# Fitting a nanobody to a THUMP domain

How does a binder grip a surface where greasy side chains lie among charged ones? Covering nonpolar atoms is usually favorable, but a charge stripped of its water needs a partner. This is the problem posed by a site on the THUMP domain of a probable tRNA sulfurtransferase from Natranaerobius thermophilus, approached here with a nanobody (VHH).

Target sequence: TRVLDRVTRVFGIETVSPAVKVESDLEVIKKTALQVFKNHMDSISPQNQVSFKVDCRRADKLFSKNSMEMNQILGAHILDHVPGLKVDVKQPQILLQVEIREDGTYIFTEK

Starting nanobody: QVQLVESGGALVQPGGSLRLSCAASGFTLPIFSMRWYRQAPGKEREWVAGIVPAAGYTSYEDSVEGRFTISRDDARNTVYLQMNSLKPEDTAVYYCAAAAYDGGRITIDYWGQGTQVTVSS

Predicted starting complex, target first:
Amino acid sequence: TRVLDRVTRVFGIETVSPAVKVESDLEVIKKTALQVFKNHMDSISPQNQVSFKVDCRRADKLFSKNSMEMNQILGAHILDHVPGLKVDVKQPQILLQVEIREDGTYIFTEK
Amino acid sequence: QVQLVESGGALVQPGGSLRLSCAASGFTLPIFSMRWYRQAPGKEREWVAGIVPAAGYTSYEDSVEGRFTISRDDARNTVYLQMNSLKPEDTAVYYCAAAAYDGGRITIDYWGQGTQVTVSS
């Protein structure tokens, strides 16, 4: 009865790899976005005060928060739970992308 | 001259209540996410609560949810933290912080100097 939950987390879309797909629920998105961001931080050379940007796009118009609201919510969540972040000047060192689609939400960082 | 000035910190008995205020000057609140942090002696500073501009969305650290309430009064340029059912573990210096977002980037990050809250019998 519970086998199907694991498939959704291992499949990234090849053109969007390495994306994590989750259900389009605000708290699930927040938790997953934070973990994806932290994993990216662990994969790069240690640095003091890393800058970042959140870029949320909403293709699913039935989702309750718009892109601006999501950018603010996710940006605050990351800023307040990840040490060593700094104000972005022009080119963020980490770009967290969130695409809210009808079939789920895709969360990834760019390399 | 941007300033965040916290006030309202006091000595209070367990089970008591306090309301902290954070008065902002040199900027106006509507485009800022406002947050409270705290730091107990010998510990790392930790996030307590936040309120973002979008629809006044609020969030809380697990140990204070249900006891603390963050709010903002844009007309008074002030953020509040109402703290109820206080416990000795809530003893800390409380800091107010403000962050502005532009297109998903953090463009400004201001911090206050802190106010001491002590919960002790």

All structures here are predicted, and every change in binding is computed from them rather than measured. Residues are numbered sequentially along each chain, without an antibody numbering scheme.

At the start, binder R35, Y37 and W47 gather around D80 on a target helix. CDR2 lies against target E69, Q72 and I73 and reaches the helical residues L26, E27 and K30. CDR3 stretches from target G75, A76 and L79 to a strand carrying V87 and D88. Each step makes replacements in the parent sequence, the best design so far, and is compared with it.

## The helix face and the neighboring strand

Step 1. What happens when CDR2 receives V52Y and A54N together?

Prediction: Binding is much weaker. In the parent sequence, V52 rests on target Q72 and A54 on target E69, whereas the variant has no reliable placement. Both side chains grow, so crowding against the helix is plausible, though neither replacement can be singled out.

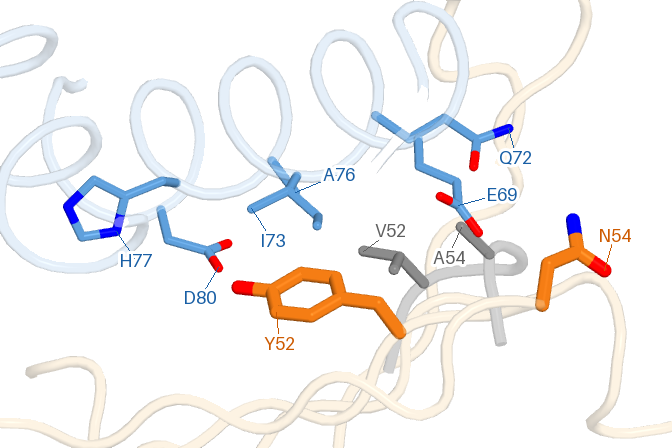
V52Y and A54N near target E69, Q72, A76 and D80, with old side chains gray, new ones orange and target residues blue. The close-ups each come from a single predicted structure, whose polar contacts are dashed; the text goes by what most predictions agree on, which may be fewer bonds.

Step 2. How does D109I, a hydrocarbon in place of an acid in CDR3, affect binding?

Prediction: It comes out weaker. Binder D109 only grazes target V87, while I109 packs against it. That added nonpolar contact does not explain the loss, and it shows that closer packing alone need not improve a design.

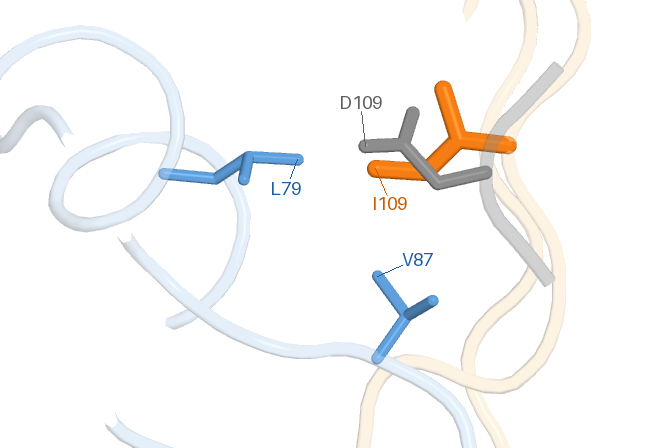
D109I beside target L79 and V87.

Step 3. What does A99F, also in CDR3, do?

Prediction: Much weaker binding follows. Binder A99 is just within reach of target L79, and with phenylalanine no dependable complex emerges. The space that holds a methyl group may be too small for a ring.

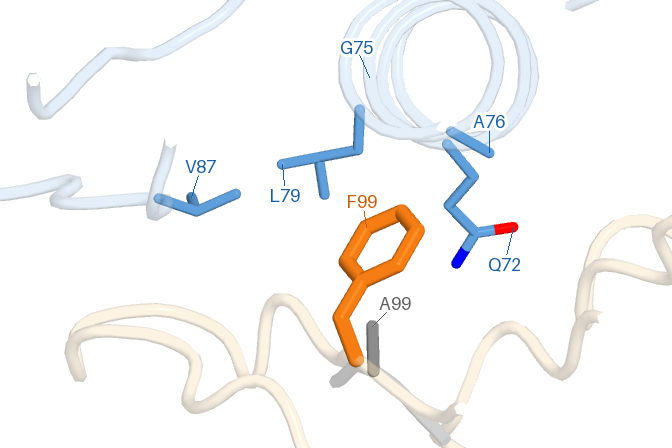
A99F with target A76, L79 and V87.

Step 4. How does CDR3 respond to G104Y?

Prediction: The variant binds far more weakly. Binder G104 makes a backbone-to-backbone hydrogen bond with target V54. Y104 instead leans on target V89, the nanobody shifts, and binder Y101 picks up target Q72. Glycine allows backbone shapes that other residues resist, which this loop may need.

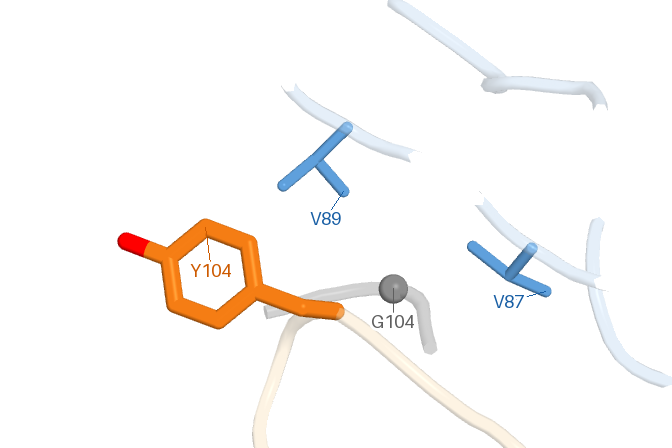
G104Y near target V87 and V89, with the old binder superimposed on the new pose.

Step 5. What comes of I106F, which trades one nonpolar CDR3 side chain for another?

Prediction: Binding weakens sharply. Binder I106 nestles among target F52, L79 and V87, but the phenylalanine variant cannot be placed with confidence. Since both residues are hydrophobic, the likely difficulty is shape: a broad, flat ring cannot fill space as a branched chain does.

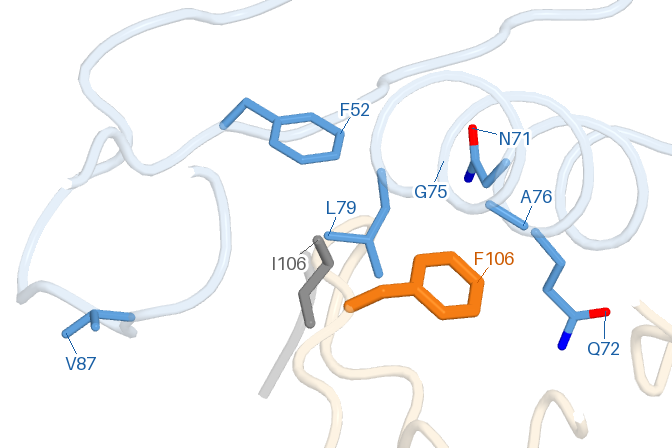
I106F among target F52, L79 and V87.

Step 6. What if CDR1 takes S33V and R35L?

Prediction: The pair gives much weaker binding. Binder S33 skims target A76, and R35 forms a salt bridge with target D80. The variant's position is uncertain. Leaving that acid without a positive partner could be costly, although valine may contribute too.

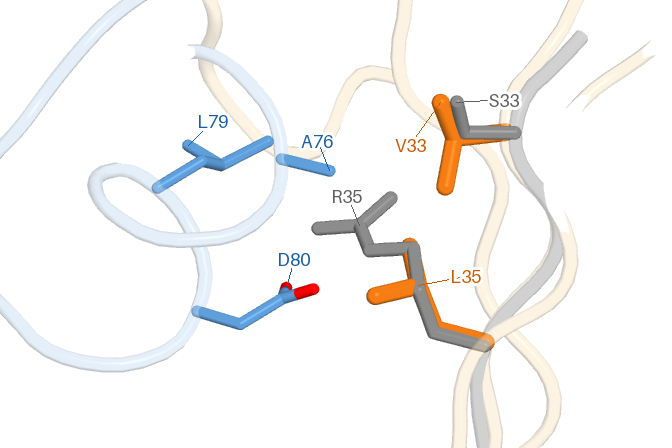
S33V and R35L near target A76, L79 and D80, with the variant overlaid on the earlier pose.

Step 7. How do Y101F and R105D fare together in CDR3?

Prediction: Binding is far weaker. Binder F101 still covers target G75 and A76 and adds Q72, but it lacks the hydroxyl for tyrosine's hydrogen bond to the A76 backbone. Binder R105 lies against target D88, whereas D105 merely brushes V89. The lost bond, repulsion between the two acids, or both could be responsible.

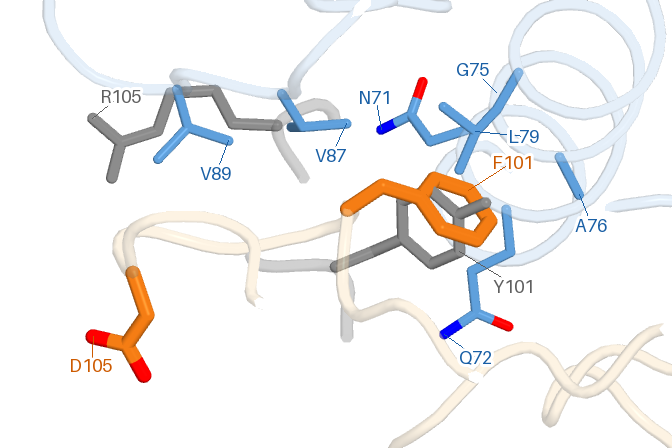
Y101F and R105D with target Q72, G75, A76 and V89.

Step 8. What is the effect of S59Y in CDR2?

Prediction: It greatly weakens binding. Binder S59 has only a glancing contact with target K30, and the tyrosine variant finds no convincing pose. The contacts offer little explanation, though a lightly engaged residue does not necessarily have room to grow.

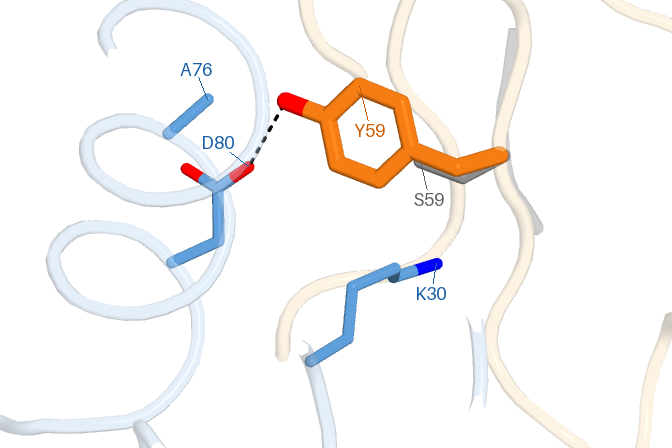
S59Y near target K30, A76 and D80.

Step 9. What happens with Y101A alone in CDR3?

Prediction: Binding becomes much weaker. Alanine has neither the ring that covers target G75 and A76 nor the hydroxyl that bonds to the A76 backbone, and the complex is no longer well defined. This single replacement suggests that the tyrosine matters, without separating its two roles.

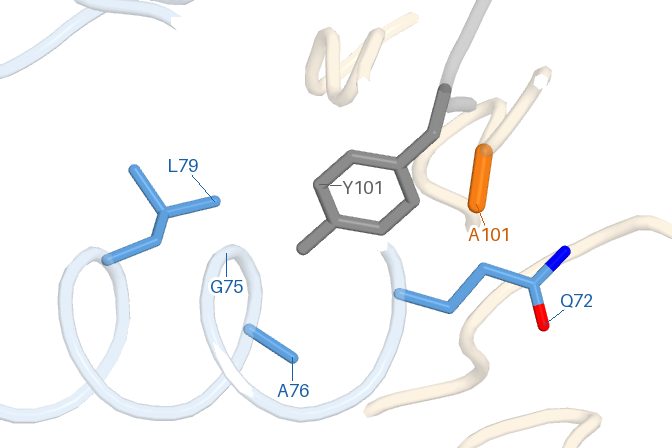
Y101A beside target G75, A76 and L79.

Step 10. How does the CDR1 pair S33I and R35Y compare with the parent sequence?

Prediction: Its binding is far weaker. The light touch of binder S33 on target A76 and the salt bridge from R35 to target D80 give way to an unresolved pose. Tyrosine can donate a hydrogen bond, but like leucine it brings no positive charge. That may be the problem, although position 33 again changes alongside it.

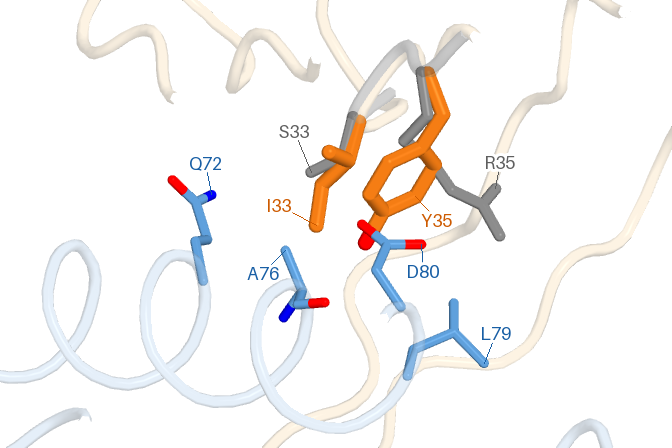
S33I and R35Y near target A76, L79 and D80, with the variant overlaid on the earlier pose.

Step 11. What does V52I, one extra carbon in CDR2, do?

Prediction: Binding is stronger, and V52I enters the parent sequence. Where valine packs against target Q72, isoleucine also reaches I73 and A76. It appears to fill a nonpolar space on the helix without the bulk of the tyrosine in step 1.

The effects spread. Binder F32 gains contact with target G75, and binder R105 gains a backbone hydrogen bond with target V89 and packing against K90. Binder I106, meanwhile, loses its contact with target V87.

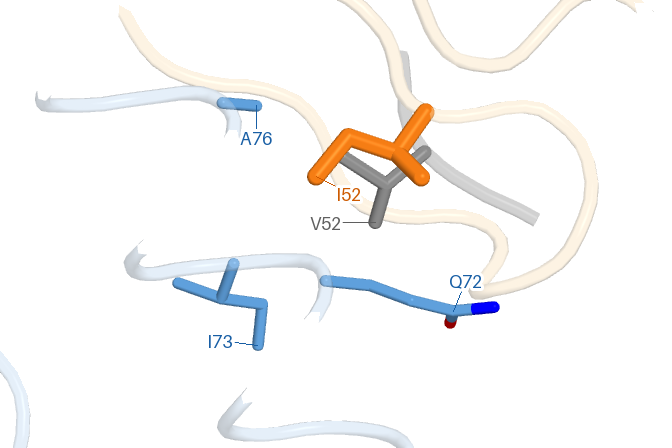
V52I against target Q72, I73 and A76.

## CDR1 along the helix

Step 12. With I52 in place, what follows from F32L?

Prediction: Weaker binding results. The ring of binder F32 spreads over target Q72, G75, A76 and L79, while leucine keeps no consistent contact. Glycine and alanine leave a low, open patch on a helix, which a broad ring probably covers better than a shorter branched chain.

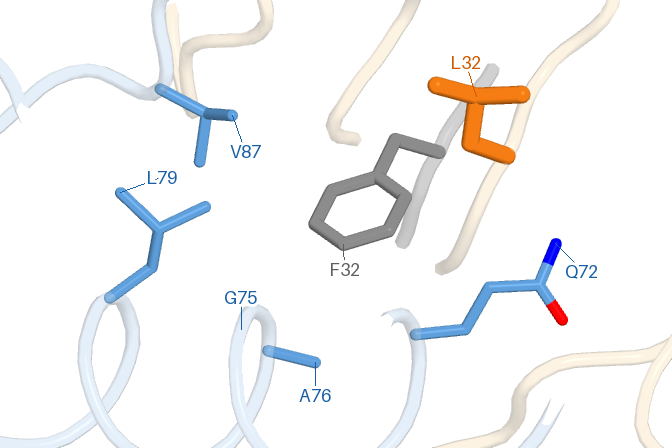
F32L with target Q72, G75, A76 and L79.

Step 13. What about S33W, next door in CDR1?

Prediction: This binds much more weakly. Binder S33 hardly meets target A76 and D80, whereas tryptophan presses on both and on L79. Binder A55 also gains contacts with target K65, E69 and I73, but binder F32 loses G75, A76 and L79. Tryptophan seems to displace a useful neighbor. A need for a small residue here would also fit the valine and isoleucine variants.

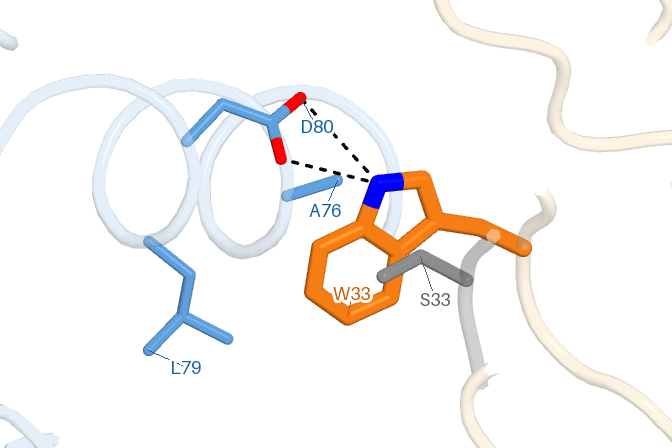
S33W beside target A76, L79 and D80.

## CDR2 on the helices, CDR3 at the strand

Step 14. What happens when A55I in CDR2 is combined with R105I in CDR3?

Prediction: The pair makes binding stronger, and both replacements join V52I in the parent sequence. Binder A55 scarcely reaches target Q72, while I55 lies against E69, Q72 and I73. Even polar side chains have carbon stems on which isoleucine can rest.

Binder R105 packs along target D88, V89 and K90, with a salt bridge to D88 and hydrogen bonds to Q91 and the V89 backbone. I105 retains only the packing on D88. However, binder G104 now pairs backbones with target V89, and I106 does so with V87, trading its packing on D88 for V87. Binder F32 lets go of target G75 and L79. The gain may come from helix coverage, the rearranged backbone pairing, or both, since neither replacement is tested alone.

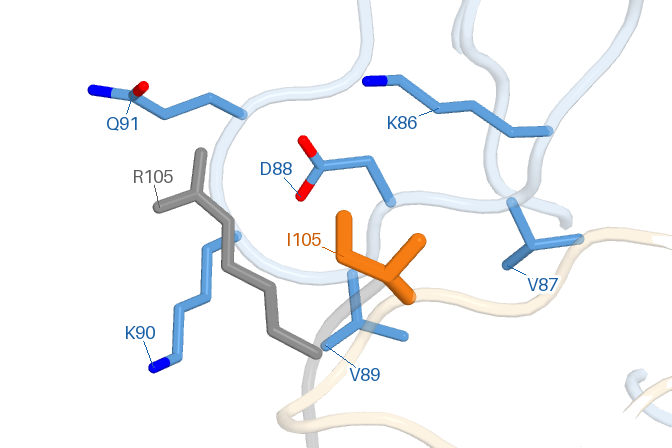
R105I along target V87, D88, V89, K90 and Q91.

Step 15. How do I52Y in CDR2 and G104N in CDR3 change matters?

Prediction: They leave binding much weaker. Binder Y52 keeps target A76 and hydrogen-bonds to D80, but gives up Q72 and I73. Binder N104 preserves the backbone bond with target V89 and adds packing on V89 and K90. Elsewhere, binder D62 gains a salt bridge to target K31, while F32 loses target Q72 and I55 loses E69 and I73. Disrupted helix packing may outweigh the additions, and losing glycine could also hurt, as in step 4.

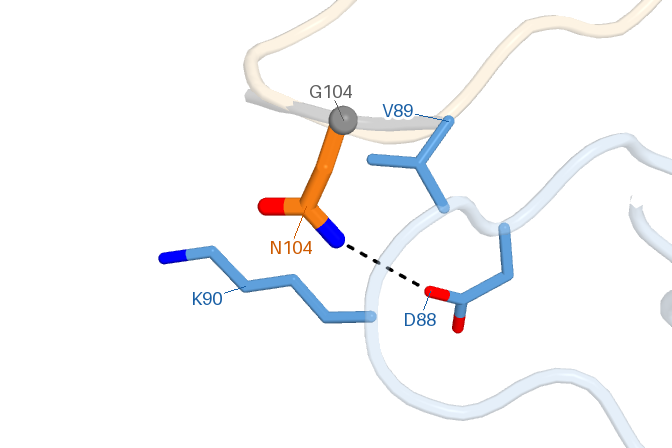
G104N near target D88, V89 and K90.

Step 16. What is the result of Y57F in CDR2 with I108K in CDR3?

Prediction: Binding turns out weaker. Binder F57 stays on target L26 and I73 and adds K65, but cannot make tyrosine's hydrogen bond to K30. Binder I108 rests on target L79, whereas lysine makes no lasting contact. Although binder R35 gains packing on target D80, each replacement removes an interaction, and either could account for the decline.

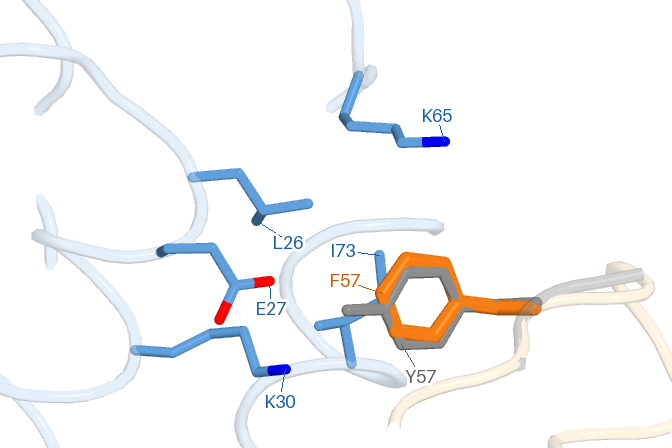
Y57F among target L26, K30, K65 and I73.

Step 17. Where do I52S in CDR2 and G104R in CDR3 lead?

Prediction: Binding is far weaker. In the parent sequence, I52 covers target Q72, I73 and A76, and G104 bonds to the backbone of target V89. No trustworthy arrangement emerges for the variant. Serine offers little nonpolar surface and arginine restricts the backbone more than glycine, so both are plausible causes.

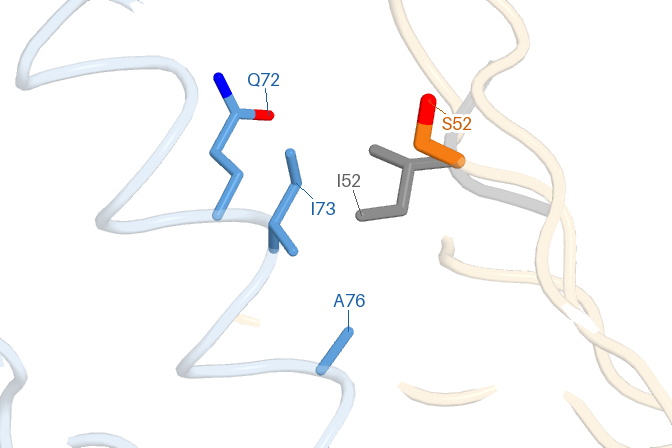
I52S near target Q72, I73 and A76, with the variant overlaid on the earlier pose.

## Around the target's aspartates

Step 18. What do R35K in CDR1 and I105M in CDR3 do together?

Prediction: Binding is essentially unchanged, and the parent sequence is kept. Binder K35 forms a salt bridge with target D80 just as arginine does. Binder M105 retains isoleucine's contact with target D88 and adds K86. Unless opposing effects cancel, either positive residue can serve at 35, and position 105 allows some variety.

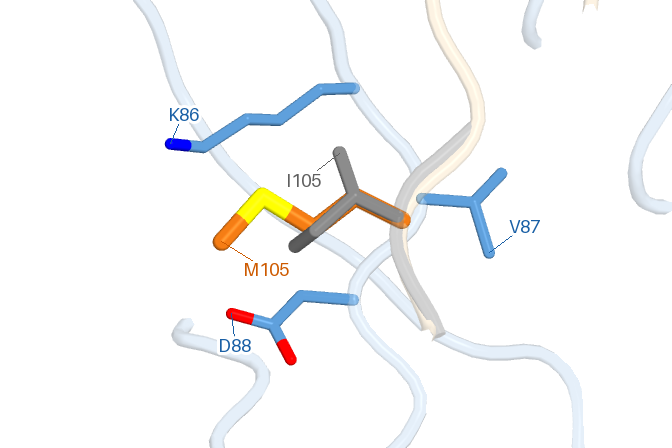
I105M beside target K86, V87 and D88.

Step 19. How does R35Y in CDR1 fare alongside Y57T in CDR2?

Prediction: The combination binds much more weakly. The parent sequence pairs R35 with target D80 and sets Y57 against target L26 and I73, with a hydrogen bond to K30. The variant has no well-supported pose. Removing the charge and removing the ring could each contribute.

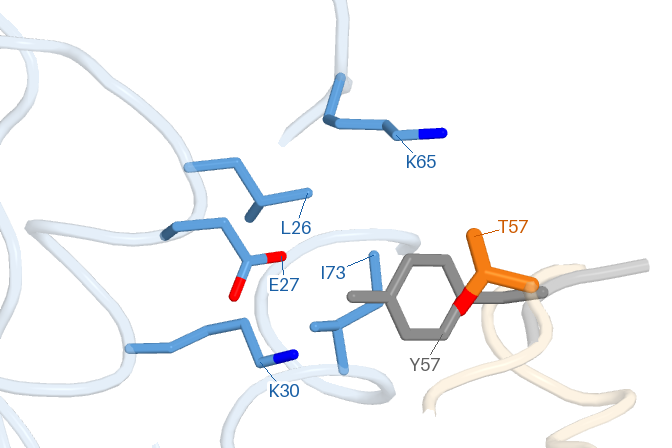
Y57T near target L26, K30 and I73, with the variant overlaid on the earlier pose.

## The whole interface

The best design carries V52I, A55I and R105I. Its predicted binding is much stronger than that of the starting nanobody, and its interface is modelled with confidence.

Final nanobody: QVQLVESGGALVQPGGSLRLSCAASGFTLPIFSMRWYRQAPGKEREWVAGIIPAIGYTSYEDSVEGRFTISRDDARNTVYLQMNSLKPEDTAVYYCAAAAYDGGIITIDYWGQGTQVTVSS

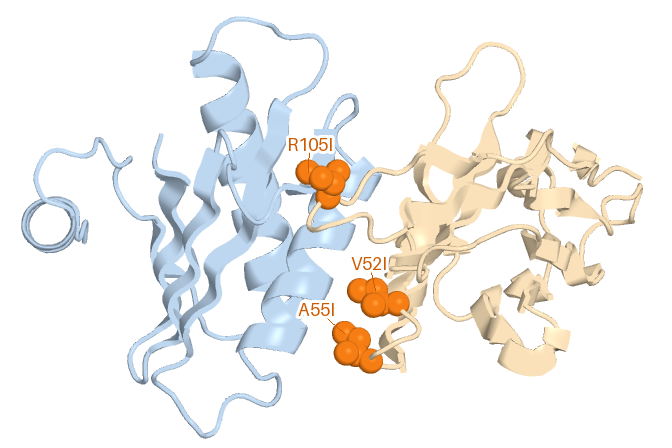
The whole final complex, with the target pale blue, the binder pale orange and the side chains changed by V52I, A55I and R105I as orange spheres.

On the target helix from E69 to L79, the predictions favor nonpolar side chains of fitting size. Isoleucine at binder position 52 has the most direct support, while I55 is supported together with I105. Aromatic F32 is preferred to leucine, and Y101 to alanine. Binder Y57 supplies both a ring and a hydrogen bond to target K30, and I108 covers target L79.

At target D80, the predictions favor a positive partner, arginine or lysine at binder position 35, beside the framework hydrogen bonds from Y37 and W47. The evidence for that charge comes only from paired replacements. Along target V87 to V89, they favor backbone pairing through G104 and I106, with isoleucine or methionine between them.

The changes to avoid are large rings at binder positions 33, 52, 59, 99, 104 and 106, and probably any loss of the positive charge at 35 or the glycine at 104. Added contacts offer little predicted benefit when they cost the neighboring residues their fit on the helix.